# Substitutions in a minibinder against a rhodanese domain protein

The target is a rhodanese domain-containing protein from Alphaproteobacteria.

Target sequence: MTTDRNPQIPEVGPREAWKILSEDKGSVLVDVRTAPEWTFVGWADLSDLKKDTIRLEWKSWPGMSPNPAFVGALLNEVGEMPSRFLFICRSGARSMHAAQAVADALSARGESVPCINVAEGFEGDLDTLAHRGGLNGWKAHGLAWCQS

Starting binder, the first reference: MKFNLKDFESLPDNLRDLILHAENEAFQIILEHTLNIATAPKFNIRLGKLLLEQIQIVIKYFSSQGDEESKKRAEALKQIYKVMKEEYEEAVKQ

Computed backbone of the complex, before any changes:
Amino acid sequence: MTTDRNPQIPEVGPREAWKILSEDKGSVLVDVRTAPEWTFVGWADLSDLKKDTIRLEWKSWPGMSPNPAFVGALLNEVGEMPSRFLFICRSGARSMHAAQAVADALSARGESVPCINVAEGFEGDLDTLAHRGGLNGWKAHGLAWCQS
Amino acid sequence: MKFNLKDFESLPDNLRDLILHAENEAFQIILEHTLNIATAPKFNIRLGKLLLEQIQIVIKYFSSQGDEESKKRAEALKQIYKVMKEEYEEAVKQ
């Protein structure tokens, strides 16, 4: 009778994610896509908020297998525990799994930092022309982004 | 014999079938961005070079996997690589 301990990961849309990142100085955004995705389409630009987007692959390129070191690498990257984690990927699915993995690991250590999934993701869903970035997602909401 | 990535109907039947049924995440990512670069009004030389590098990495990965689906994906990407390399080289000449 112990299958009920999984907390539901809350979701926010991209505009609410921006508001949280703007208003909560201790909040961080974690982009869990792959390096070629960052290269081809860019990532969230939080420089106006005096923050950097943390970029860390949830699935390793090119095999796309889960990264067993993800949680440890994220916690080492942040150093000090943030007030909240927000997770973003292409359209919301990978980041939900990453958020759950981090929430589970934090709970196991007695930590209760909220882990939030950014619904719609960075690029969003395909439109009728099979393009992303026009229907929903971080880009479609007109939020700041950059590319190298 | 040549085919044009910008015109989906002109693709060989086997390549078109693989594109339509792309279930592998890495294959999907490569195909999506190949088509974006190929159909853009102006060929982006920087993204084109990076795409060619990533296609080679993914070809090597699929070629190492041993299963029939990975072999088919590797062969499709080799055909795509040849076309995109020609586009890249032409763009660099200008």

All structures and binding effects here are computed, not measured.

1. Problem: Binder E25 forms a salt bridge with target K59 and touches M64, H33 rests on target F40, and R46 grazes the target. Is the E25V/H33N/R46A variant better, worse or the same for binding?

Solution: Far worse, by prediction. No reliable bound structure emerges. Losing the charge pair and ring contact may matter, but the substitutions cannot be judged separately.

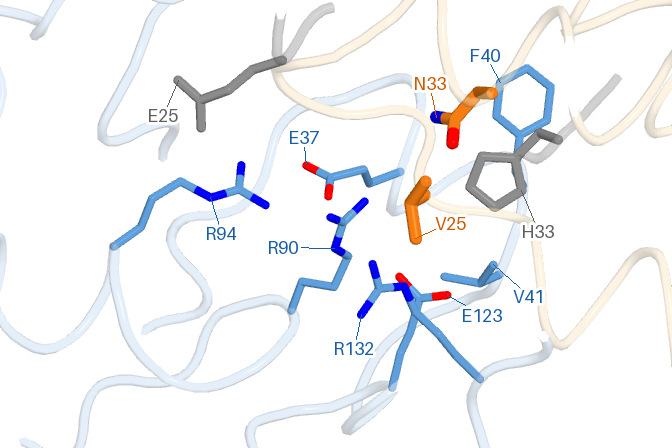
E25V and H33N overlaid on the reference pose near target E37, F40 and R94, with old side chains gray, new ones orange and target residues blue. The close-ups each come from a single predicted structure, whose polar contacts are dashed; some don't hold up in repeat predictions, and the text doesn't count them.

2. Problem: Binder I30 touches target W61, while E32 forms salt bridges with target R90 and R132. Would I30V/E32T bind better or worse?

Solution: Much worse than the reference, as modelled. V30 still meets W61, but T32 makes no lasting contact. The likely cost is removing the negative charge that suits both arginines.

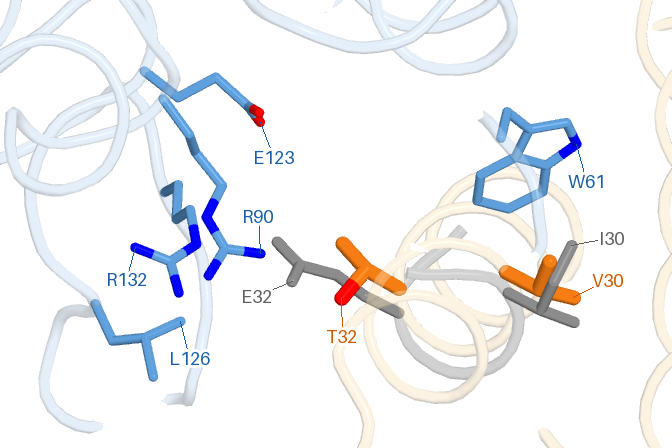
I30V and E32T with target W61, R90 and R132.

3. Problem: Binder V58 lies against target W61, while F3 and N14 make no stable target contact. Would F3S/N14F/V58H lose grip?

Solution: No, its predicted grip tightens, and it becomes the reference. H58 touches target W61 and P62 and hydrogen bonds to the G63 backbone, while S3 and F14 stay unengaged. The histidine is a plausible contributor, though never tested alone.

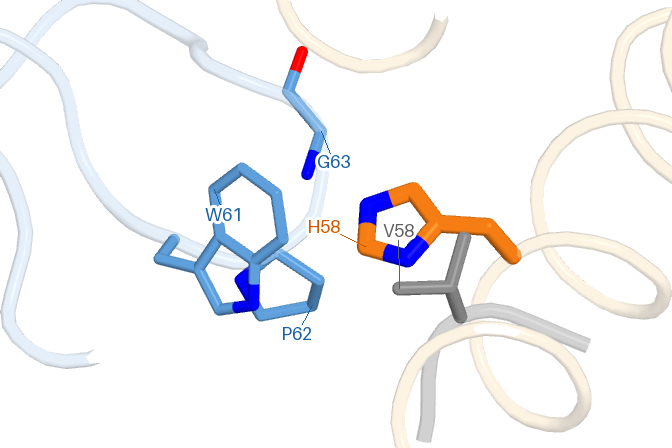
V58H with target W61, P62 and G63.

4. Problem: R16, in the binder's first helix, touches target L129 and hydrogen bonds to its backbone. Is R16K positive, negative or null for affinity?

Solution: Strongly negative, the prediction says. K16 holds no steady contact, and binder I19 and N36 lose their links to target A130 and H131. The charge is unchanged, so arginine's reach and hydrogen bonding geometry probably matter.

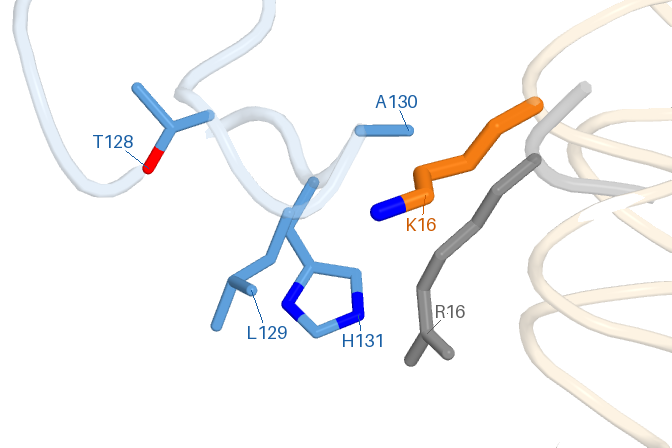
R16K with target T128, L129, A130 and H131.

5. Problem: L20, in the same binder helix, has no steady target partner. Is L20F an improvement?

Solution: Yes, predicted binding improves, and this variant becomes the reference. F20 lies against target T128 and A130, so the larger ring apparently reaches a loop that leucine misses.

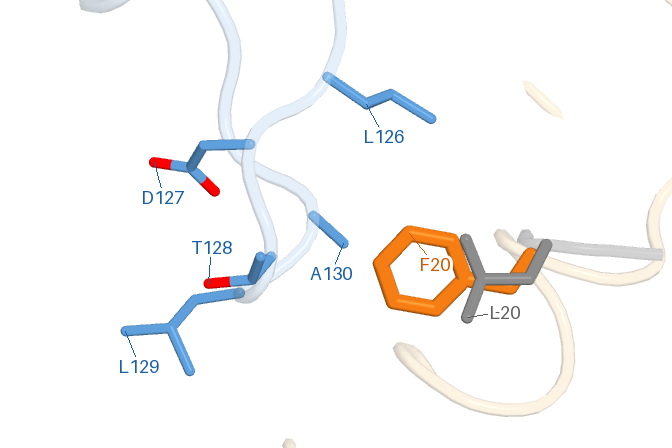
L20F beside the target loop from L126 to A130.

6. Problem: Binder F20 touches target T128 and A130, while A26 and H58 meet the target's W61–M64 loop. Is F20N/A26G/H58V better, worse or the same?

Solution: About the same in predicted binding, so the reference stays. N20 disengages, G26 skims the loop, and V58 keeps only W61. New contacts from binder Q54 and Y61 to target F40 and P62 may compensate, but hardly explain the result in full.

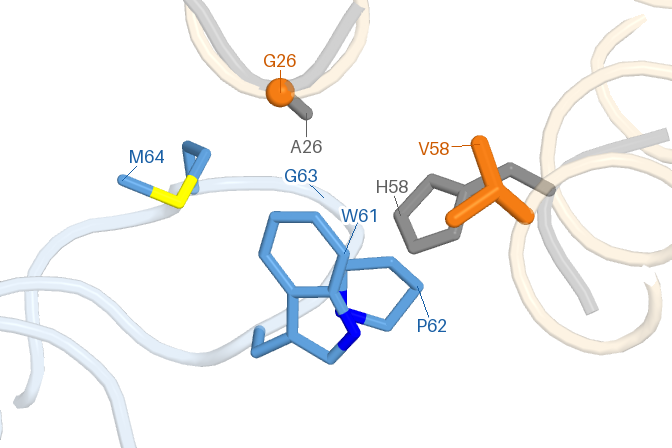
A26G and H58V with target W61 through M64.

7. Problem: Binder H33 touches target E37 and F40, L35 meets target A130 and H131, and L51 rests on F40. Would H33T/L35K/L51N bind better or worse?

Solution: Worse than the reference, as computed. T33 and N51 still touch F40. K35 hydrogen bonds to the target's L129 backbone, while binder R16 loses that bond and N36 loses its bond to H131. Disturbing these anchors may be the cost, as may placing polar groups against F40.

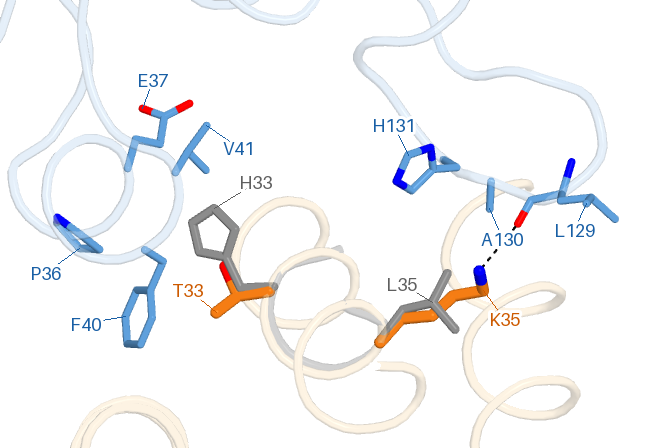
H33T and L35K with target F40, L129, A130 and H131.

8. Problem: Binder R16 holds the backbone of target L129, and A26 tucks against target W61, G63 and M64. Would R16V/A26I lose grip?

Solution: Yes, its modelled grip loosens sharply. V16 touches target A130, but its side chain cannot hydrogen bond. I26 keeps alanine's partners, while binder H58 loses its bond to G63. Given R16K, removing arginine could be enough, leaving the effect of I26 uncertain.

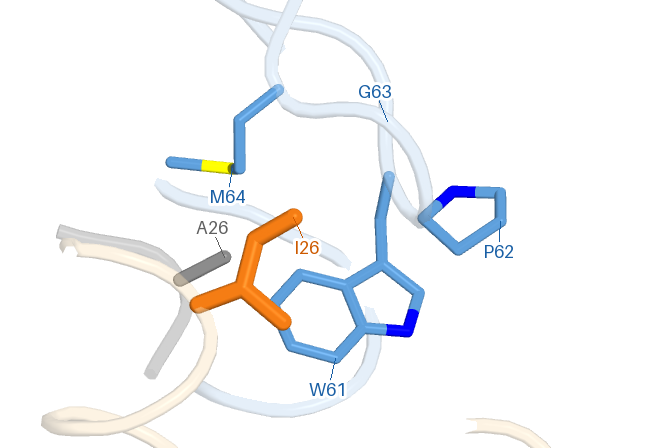
A26I with target W61 through M64.

9. Problem: Binder F20 lies against target T128 and A130, and L35 against target A130 and H131. Is F20L/L35I positive, negative or null?

Solution: Negative for predicted affinity. L20 disengages, I35 only brushes the loop, and binder R16 and N36 lose their hydrogen bonds to it. Reversing L20F probably contributes, and isoleucine's branching near the backbone may fit less well.

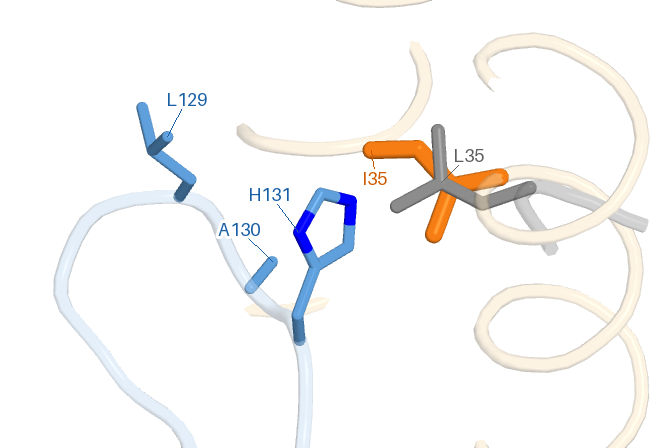
L35I with target L129, A130 and H131.

10. Problem: Binder R16 bonds to target L129, A26 sits against the target's W61 loop, and I37 touches target F40. Is R16N/A26N/I37V an improvement?

Solution: No, it is a large predicted step backward. There is no dependable bound structure to inspect, though the outcome agrees with the earlier replacements of R16.

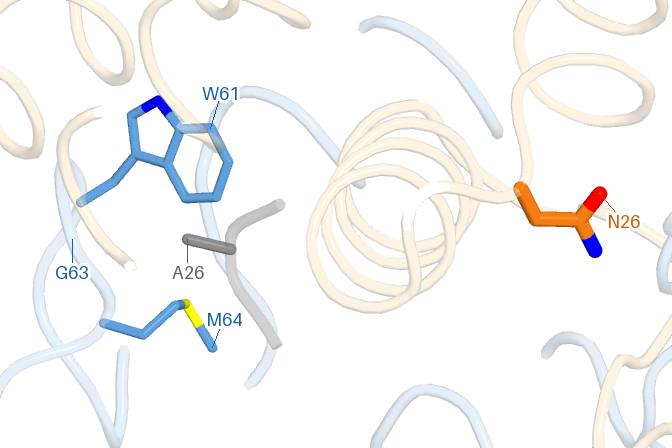
A26N overlaid on the reference pose, with target W61, G63 and M64.

11. Problem: Binder F20 meets target T128 and A130, H33 meets target E37 and F40, and L47 also touches F40. Is F20R/H33L/L47K better, worse or the same?

Solution: The predicted binding is about the same, and the reference stays. R20 only grazes T128. L33 and K47 both touch F40, and K47 adds a hydrogen bond to its backbone, perhaps offsetting the lost contacts.

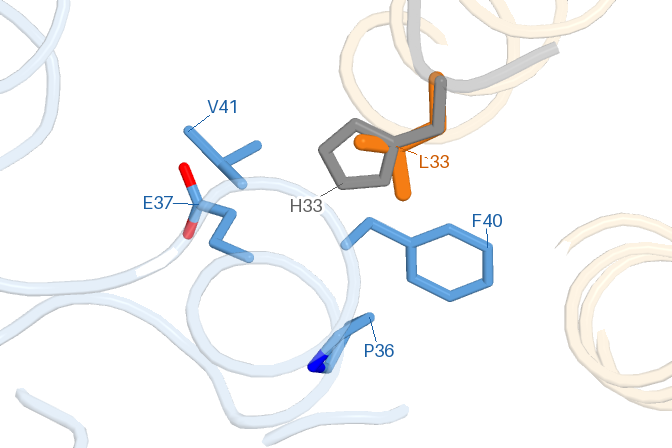
H33L with target P36, E37, F40 and V41.

12. Problem: Binder H58 engages target W61, P62 and G63, while G66, in a binder loop, has no steady partner. Would H58A/G66K bind better or worse?

Solution: Neither; it is computed to be about the same and is not kept. A58 just brushes W61 and K66 stays unengaged, but binder Y61 regains target P62. The H58 hydrogen bond therefore looks dispensable.

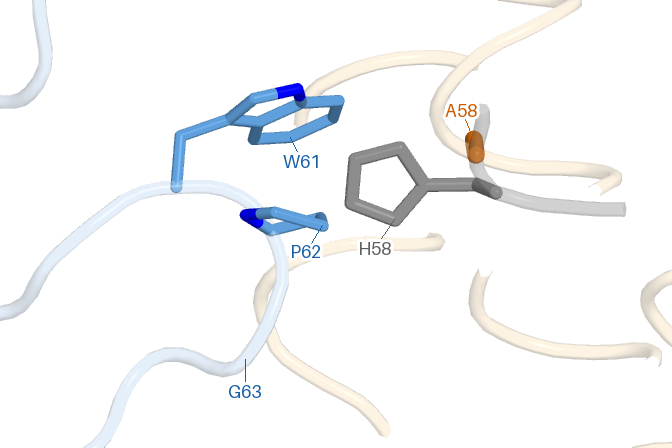
H58A with target W61, P62 and G63.

13. Problem: I30, in the binder's second helix, rests on target W61. Would I30L lose grip?

Solution: No, its expected grip stays about the same, and the reference stands. L30 makes only glancing contact with W61, suggesting some tolerance in the packing here.

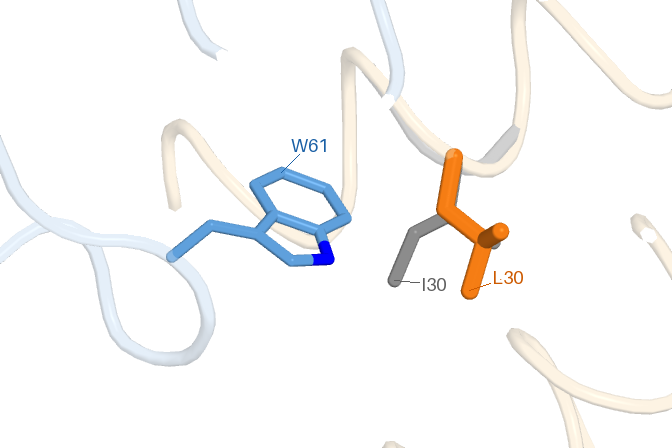
I30L with target W61.

14. Problem: Binder A26 and I29 both touch target W61 and M64, I29 also meets target E37, and H33 lies against E37 and F40. Is A26K/I29L/H33M positive, negative or null?

Solution: Strongly negative for predicted affinity. K26 bonds to the target's P62 backbone, L29 trades E37 for target R90, and M33 adds target P36. However, binder I30 leaves W61 and Q28 loses its hydrogen bond to R90. The reshaped side chains may shift the second helix, though none can be blamed alone.

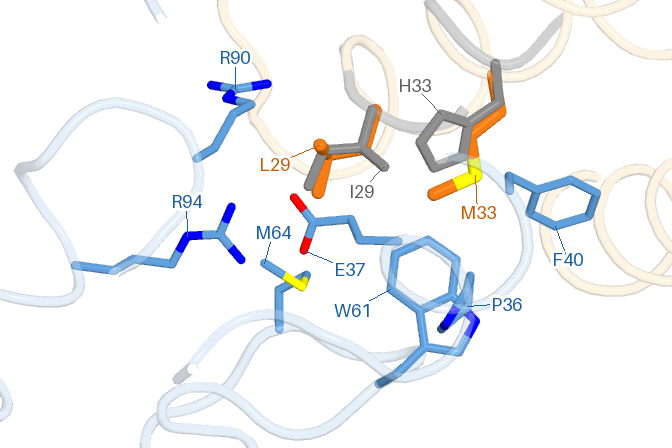
I29L and H33M with target P36, E37, F40, W61 and R90.

15. Problem: Binder H33 touches target E37 and F40, while A38 has no lasting target contact. Is H33F/A38V an improvement?

Solution: Yes, a predicted improvement, and it is carried forward. F33 contacts target P36, E37, F40, V41 and W61, while V38 remains unengaged. The nonpolar ring probably fills this largely hydrophobic patch better than histidine, although a contribution from A38V cannot be excluded.

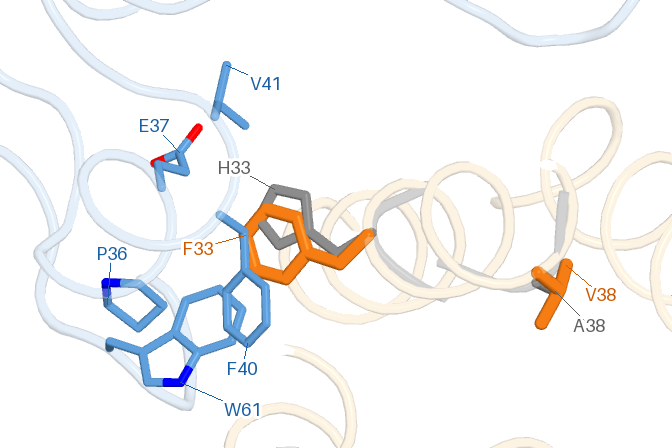
H33F and A38V with target P36, E37, F40, V41 and W61.

The best design carries F3S, N14F, L20F, H33F, A38V and V58H. It has a confidently modelled interface and is predicted to bind far better than the starting binder.

Final sequence: MKSNLKDFESLPDFLRDLIFHAENEAFQIILEFTLNIVTAPKFNIRLGKLLLEQIQIHIKYFSSQGDEESKKRAEALKQIYKVMKEEYEEAVKQ

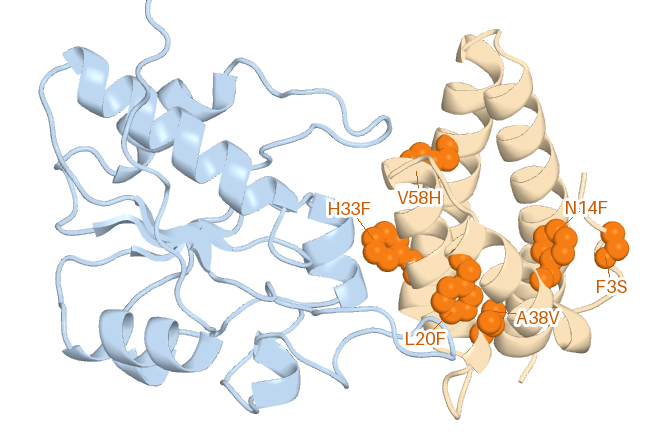
The final complex, with the target pale blue, the binder pale orange and side chains that differ from the start as orange spheres.

## What the predictions favor

Along the target's L126–H131 loop, the predictions favor arginine at binder position 16, where even lysine falls far short. Phenylalanine beats leucine at 20, although some combined variants lose it without penalty. Binder L35 and the N36 hydrogen bond to target H131 also seem worth preserving.

In the binder's second helix, they favor an acidic E32 facing target R90 and R132, and probably phenylalanine at 33 against target F40, V41 and W61. The best design also keeps E25 paired with target K59 and R94, a small A26 and I29 against the W61 loop, and hydrophobic I37, L47, L50 and L51 around F40. Binder positions 30 and 58 appear more forgiving.

The predictions argue against replacing R16 or removing the charge at 32. More tentatively, they discourage replacing E25 or L35 and enlarging position 26, all of which fare poorly but are only tried alongside other substitutions.